Client: Which surface does this minibinder cover? The target is a RimI-like ribosomal protein S18 acetylase from Bacteroidota.

Target sequence: MDIRKATPADLPQIKILYSLLFEQLANYEPDYLQPALQDEAFLQQVVAAADNFVAFIYTIDGEAKGFAIAKLEESPPYNCFVPLKCMYLMDIVVDQNMRGKGIGKALIDRIKQWAKEQEADYLELSVLAKNTLAEALYLREGFETFSKSMRMKIK

Starting binder: MLNEEENKSHKKALVFQGYRKLERHRQKIFPMLHGGGDDDMSPEEREKSVIEYYSNLFRKLVDSSPLNEEFKEEALKEFLEILKDIVEELKNQ

This is the structural model for those sequences.
């Protein structure tokens, strides 16, 4: 069982896991989201660590059971922002059949370690309000809500 | 390495990634436009500064992509249009 940086050889399995993520998101917000496939050329940039990306993969016997993608960002250089470095957790996926086995926590722990290695000041993510299981995990892992995005149907 | 259809698809994906970043950054862009910036900037200077900042970030993403130059320019143009629309919306709140 292994968490390591993803390589181009991992992309076929990462794409499968990504399609499950898009399906899950569409299930939470069907009026606004739909199933999709992640662009392979974008994933190639991510695993090549372009533009401060990092990708970690969780494997068991060579089979991908989850991944996480993060990006190191800096505060905009404006007086209203403390100049800080943010590790943005862009996407995290755990194989649905592997839930409850600590894979999500393990991936978050690896991202926390990476953030320390990159001297990030904080870790940030976004989660859909209806995804209460993911939110509960993030709260247990030390995240706290700092903003909300809201919408209202007019029709 | 990308053929024309792959360039079109990848361009669309990159512009979408840029759009998603702008959406999660709305709460940062608002104070950048409304007096959270430098004391000496006019509203017009703040708007220009915000547009340049996010355009430069998106350019870094595009520059690291396998897109050919024509599609890189299209991605930048499409992103700039989206960025200007969001800035116009937020500066009027």
């Amino acid at each position: 069982m292994d968490i390591r940086k993803a390589t181009p050889a991992d992309l076929p399995q990462i794409k499968i896991l990504y399609s499950l993520l898009f399906e899950q998101l569409a299930n939470y917000e069907p009026d606004y989201l739909q199933p999709a496939l992640q662009d392979e050329a974008f994933l190639q940039q991510v695993v090549a660590a372009a533009d401060n990306f990092v990708a970690f993969i969780y494997t068991i016997d060579g089979e991908a059971k989850g991944f996480a993608i993060a990006k190191l960002e800096e505060s905009p250089p404006y007086n209203c922002f403390v100049p800080l470095k943010c590790m943005y957790l862009m996407d995290i996926v755990v194989d649905q059949n592997m839930r409850g086995k600590g894979i999500g926590k393990a991936l978050i722990d690896r991202i926390k370690q990476w953030a320390k290695e990159q001297e990030a000041d904080y870790l940030e993510l976004s989660v859909l309000a209806k995804n209460t299981l993911a939110e509960a995990l993030y709260l247990r892992e030390g995240f706290e809500t700092f903003s909300k995005s809201m919408r209202m149907k007019i029709k | 390495m990308l053929n024309e259809e792959e360039n079109k698809s990848h361009k669309k994906a990159l512009v979408f990634q840029g759009y998603r970043k702008l959406e999660r950054h709305r709460q940062k862009i608002f104070p950048m436009l409304h007096g959270g910036g430098d004391d000496d900037m006019s509203p017009e200077e703040r708007e220009k500064s915000v547009i340049e900042y996010y355009s430069n970030l998106f350019r870094k993403l595009v520059d690291s992509s396998p897109l050919n130059e024509e599609f890189k320019e299209e991605a930048l143009k499409e992103f700039l249009e989206i960025l200007k629309d969001i800035v116009e919306e937020l500066k009027n709140q």

Consultant: It covers the target's helical patch around A41, F42 and Q45, the neighbouring D39, the strand residues E73 and Y88, and the loop from P76 to F81. The binder's first helix runs across this surface, with its second helix and loops adding contacts. All structures and outcomes here are computed, and none has been confirmed by experiment.

Client: I'll call the best design so far the parent. What does A13G/Y54F do as a first step?

Consultant: Binder A13, in the first helix, rests against target D39, and Y54, in the second, grazes target P76. The variant scores far below the parent and has no reliable placement on the target. Glycine may loosen the helix, or the tyrosine hydroxyl may matter, but the pair cannot be separated.

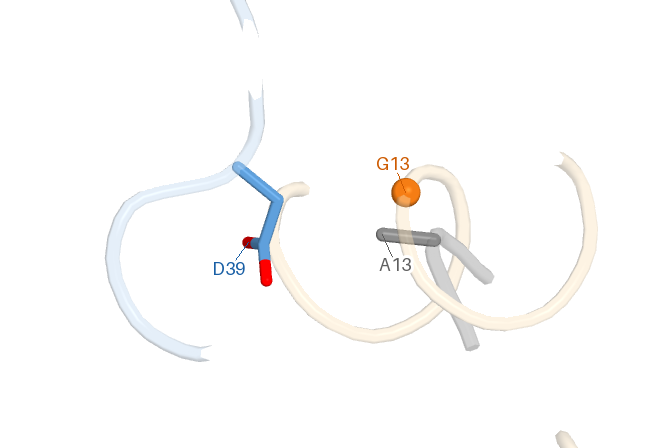
Close-up of A13G near target D39, with the old side chain gray, the new one orange and target residues blue. Only one of the repeated predictions is pictured each time, with dashes for its possible hydrogen bonds; the discussion ignores those that don't recur across predictions.

Client: What about S65D?

Consultant: This binder loop serine only brushes target Q45. The change is predicted to weaken binding. Aspartate still brushes Q45, and binder Q17 gains contact with target F53, but binder H10 loses target D39 and F42. A negative charge may be unwelcome near the target's acidic D39 and E40.

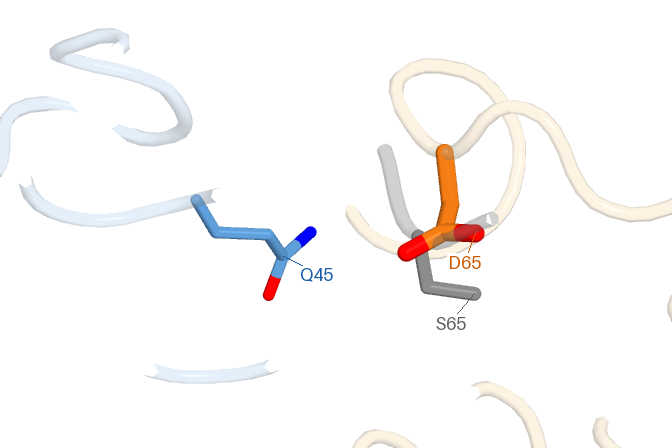
Close-up of S65D with target Q45.

Client: And Y53F/S64A?

Consultant: Both sit in the binder's second helix, where Y53 lies against target P76 and P77, and S64 hydrogen-bonds to target Q45. Predicted affinity decreases sharply, and the binder's position becomes uncertain. Each change removes a hydroxyl, and either loss could be responsible.

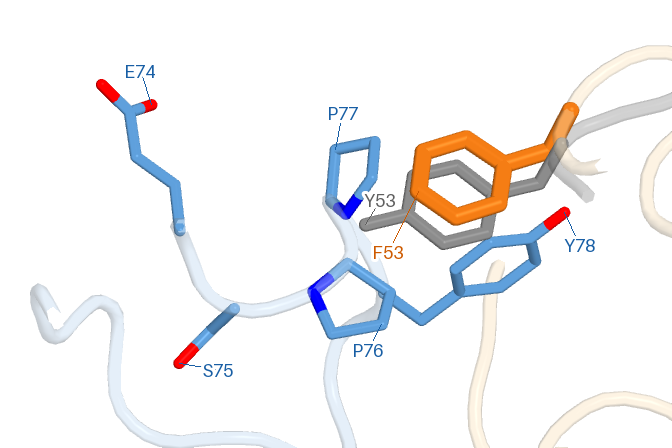
Close-up of Y53F beside the target stretch from E74 to Y78.

Client: How does K60R/P66S fare?

Consultant: Binder K60, in the second helix, skims target D51, while P66, in a loop, leans on target A41 and Q45. This step ranks better and becomes the parent. R60 makes no lasting contact, but S66 hydrogen-bonds to target D39 through both backbone and side chain, and to the backbone of A41. The binder shifts: H10 leaves target A41, F42 and Q45 for L37, whose backbone now bonds to binder S9. Serine offers an amide hydrogen and a hydroxyl that proline lacks, making it the likelier contributor, though neither change appears alone.

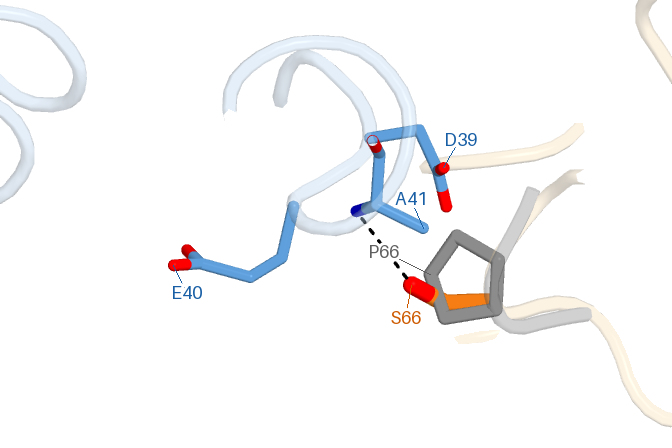
Close-up of P66S with target D39, E40 and A41, the old binder overlaid on the new pose.

Client: What happens with Y53M?

Consultant: Binder Y53 still lies against target P76 and P77. Methionine there is expected to reduce affinity. It settles against target Y78 instead, and binder S49 loses its backbone hydrogen bond to that residue. A flexible chain probably covers the prolines less well than tyrosine's flat side chain.

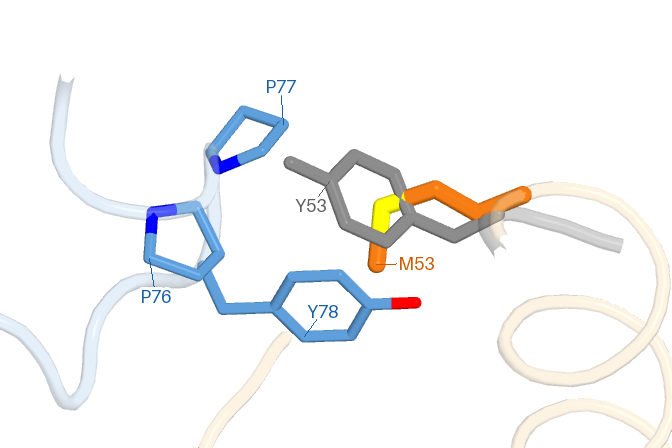
Close-up of Y53M with target P76, P77 and Y78.

Client: And K12Y?

Consultant: Binder K12, in the first helix, touches and hydrogen-bonds to target Q34. The change is predicted to strengthen binding, so it is carried forward with K60R/P66S. Tyrosine nestles against target F22, Q34 and A36 and bonds to the Q34 backbone, although binder S9 loses its packing against target L37. The ring likely buries more nonpolar surface while preserving a polar link.

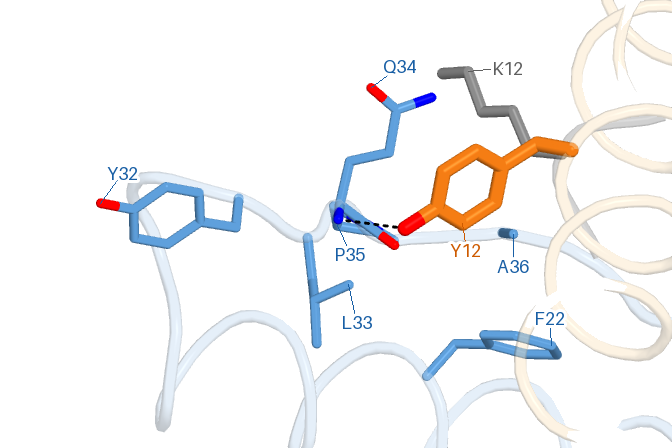
Close-up of K12Y with target F22 and the loop from Y32 to A36.

Client: What does S9L/S49V do?

Consultant: Binder S9 hydrogen-bonds to the backbone of target L37, and S49, in the second helix, both touches and hydrogen-bonds to target Y78. The pair scores below the parent. L9 meets target A36 and L37, and V49 still touches Y78, but the hydrogen bonds are gone, as is binder A13's contact with target Q38. Nonpolar contact apparently fails to repay those losses at one or both sites.

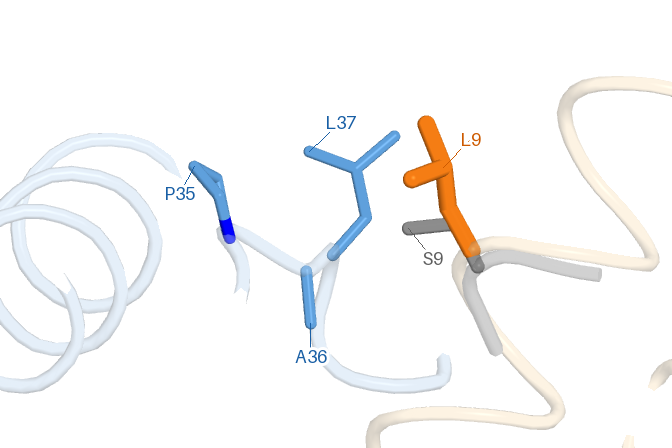
Close-up of S9L with target P35, A36 and L37.

Client: What about F16I/D39Y, meaning the binder's own D39?

Consultant: Binder F16, in the first helix, sits against target F22, L25 and L33, while binder D39, in a loop, grazes target N79. Predicted affinity decreases. I16 only just reaches L33, Y39 finds no stable partner, and binder M32 loses target P76. Isoleucine seems too short for this hydrophobic patch, though the loop change may contribute.

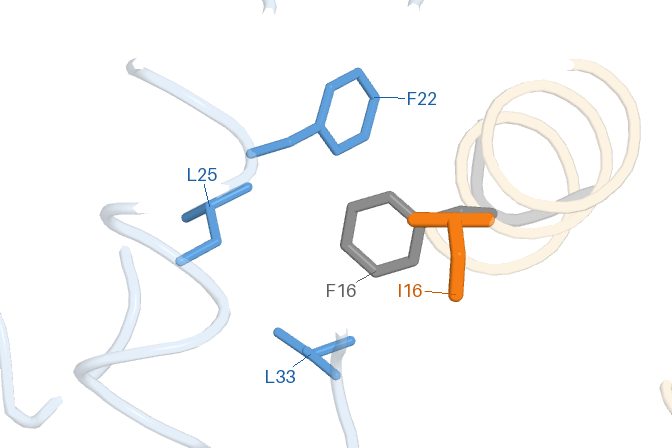
Close-up of F16I with target F22, L25 and L33.

Client: And L67N?

Consultant: This binder loop leucine makes only glancing contact with target D39. The variant ranks far worse, with no dependable bound arrangement. So little contact doesn't explain the drop. Leucine may support the binder's own fold, positioning the adjacent S66.

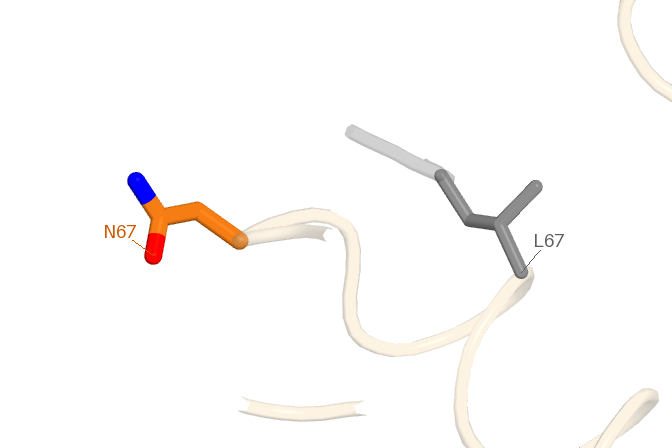
Close-up of L67N, the variant overlaid on the parent's pose, with no target residue near enough to draw.

Client: How does A13N/P31T fare?

Consultant: In this parent, binder A13 tucks against target F22 and Q38, and P31, further along the first helix, against target F81. The step is predicted to weaken binding. N13 hydrogen-bonds to Q38 and touches target D39 and F42, while T31 touches C80 and F81. The binder shifts, however, and S9 and H10 leave target L37, with S9 bonding to D39 instead. Asparagine may crowd the site, but the threonine could share the blame.

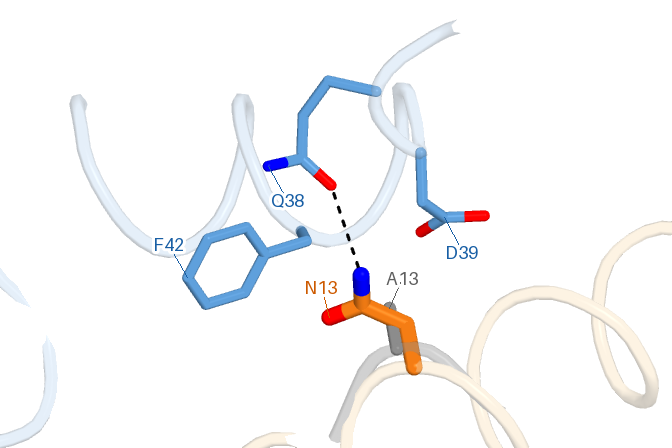
Close-up of A13N with target Q38, D39 and F42, the old binder overlaid on the new pose.

Client: And A13Y alone?

Consultant: It replaces the same alanine next to target F22 and Q38. This change is expected to reduce affinity greatly. Y13 hydrogen-bonds to Q38 and touches target D39 and F42, but the binder moves: S9 and H10 lose target L37, and Y12 loses its bond to target Q34. Together with the glycine and asparagine variants, this suggests the position needs a small side chain that favors a helix.

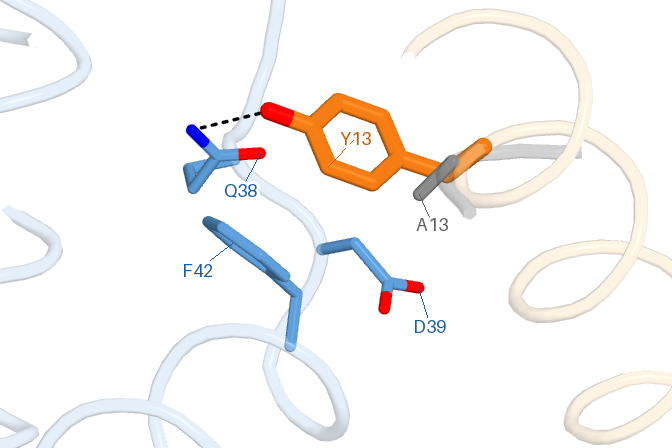
Close-up of A13Y with target Q38, D39 and F42, the old binder overlaid on the new pose.

Client: What happens with Y53L?

Consultant: The starting point is again binder Y53 against target P76 and P77. Leucine scores below the parent. It only skims P76, P77 and Y78, and although binder S9 regains packing with target L37, S49 loses its backbone bond to Y78, as with methionine. Hydrophobicity alone seems insufficient, and tyrosine's shape may help seat this end of the binder.

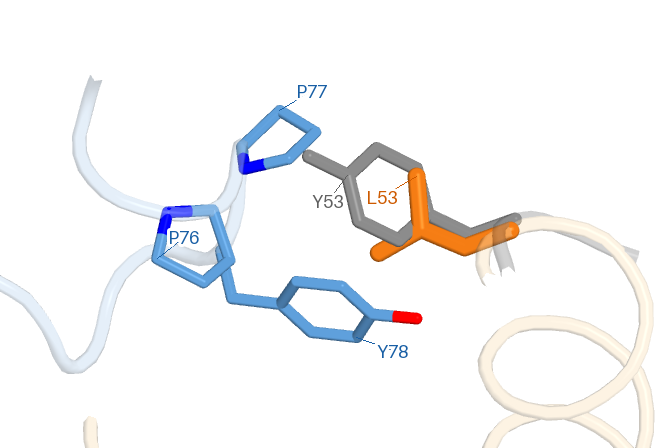
Close-up of Y53L with target P76, P77 and Y78.

Client: What about G37V/S66G?

Consultant: Binder G37, in a loop, has no persistent target contact, while S66 hydrogen-bonds to target D39 and A41. Predicted affinity decreases steeply. Neither new residue holds on to the target, and the binder shifts, with S9 and H10 leaving target L37 and H10 returning to A41 and F42. Losing the serine's bonds is a plausible cause, although valine might also strain its loop.

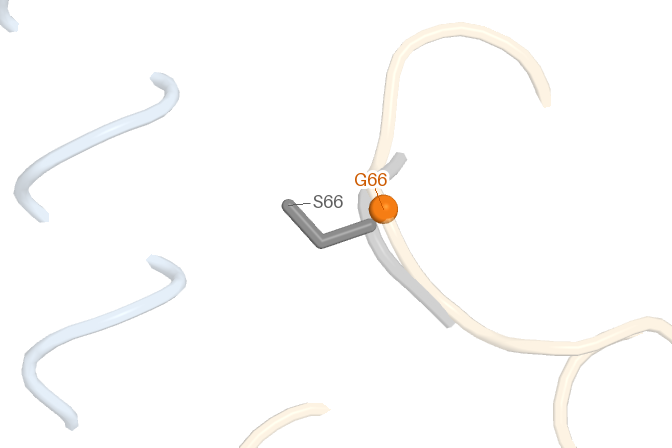
Close-up of S66G, the old binder overlaid on the new pose, with no target residue near enough to draw.

Client: And G36Y/S65Y?

Consultant: Both are binder loop residues with light contacts, G36 to target C80 and S65 to target D39 and A41. The pair ranks far worse. Y36 presses against C80, and Y65 against target A41, F42 and Q45, but the binder is displaced. S9 and H10 lose target L37, and Y12 loses its bond to target Q34. Bulk at either site may force the move, costing more than the added contact returns.

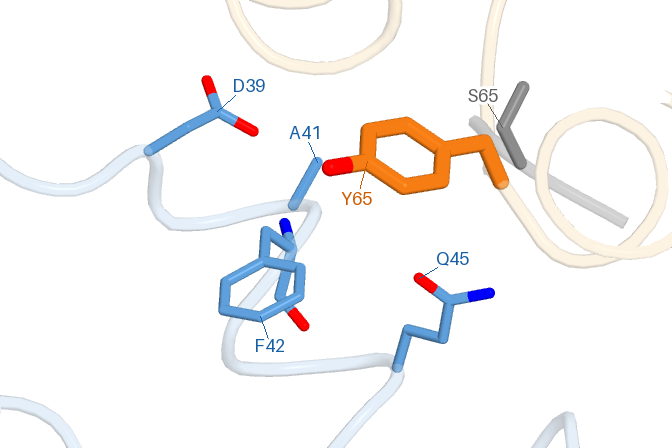
Close-up of S65Y with target D39, A41, F42 and Q45, the old binder overlaid on the new pose.

Client: What does Y54F/S66T do?

Consultant: Binder Y54 grazes target P76, and S66 bonds to target D39 and the A41 backbone. The step is predicted to weaken binding. F54 has no steady contact, while T66 keeps the D39 bonds but merely touches A41. Binder R24 also loses its salt bridge to target E124, and binder S64 its backbone bond to target Q45. Threonine's methyl may disturb the fit, though Y54F could contribute too.

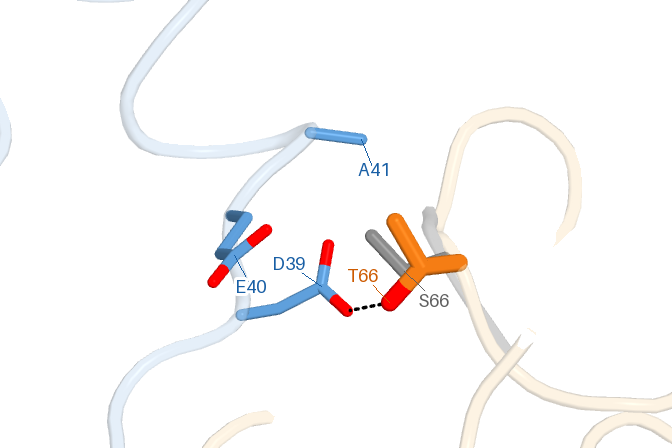
Close-up of S66T with target D39, E40 and A41.

Client: Which design is best overall?

Consultant: The one carrying K12Y/K60R/P66S, which scores far above the start and has a confidently predicted interface.

Final binder: MLNEEENKSHKYALVFQGYRKLERHRQKIFPMLHGGGDDDMSPEEREKSVIEYYSNLFRRLVDSSSLNEEFKEEALKEFLEILKDIVEELKNQ

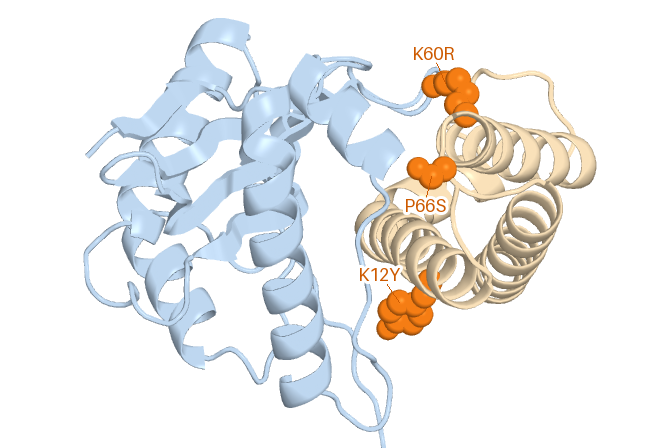
The final complex, with the target pale blue, the binder pale orange and the side chains that differ from the start as orange spheres.

Client: So what does this target want from a binder?

Consultant: The predictions favor aromatic binder residues at 12 and 16, covering target F22 and its neighbours, with a small alanine at 13. They favor tyrosine at 53 against the target's prolines, and serine at 66 bonding to target D39 and A41. Binder serines 9, 49 and 64 bond to target L37, Y78 and Q45, though each is changed only as part of a pair.

Binder R20, K21 and R24 supply positive charge to target D91, E73 and E124, and M32 gives nonpolar contact to the P76 to F81 loop, but no step changes them. The predictions argue against bulk at 13, aspartate at 65, methionine or leucine at 53 and asparagine at 67. More tentatively, they disfavor large loop residues and nonpolar replacements for the hydrogen-bonding serines.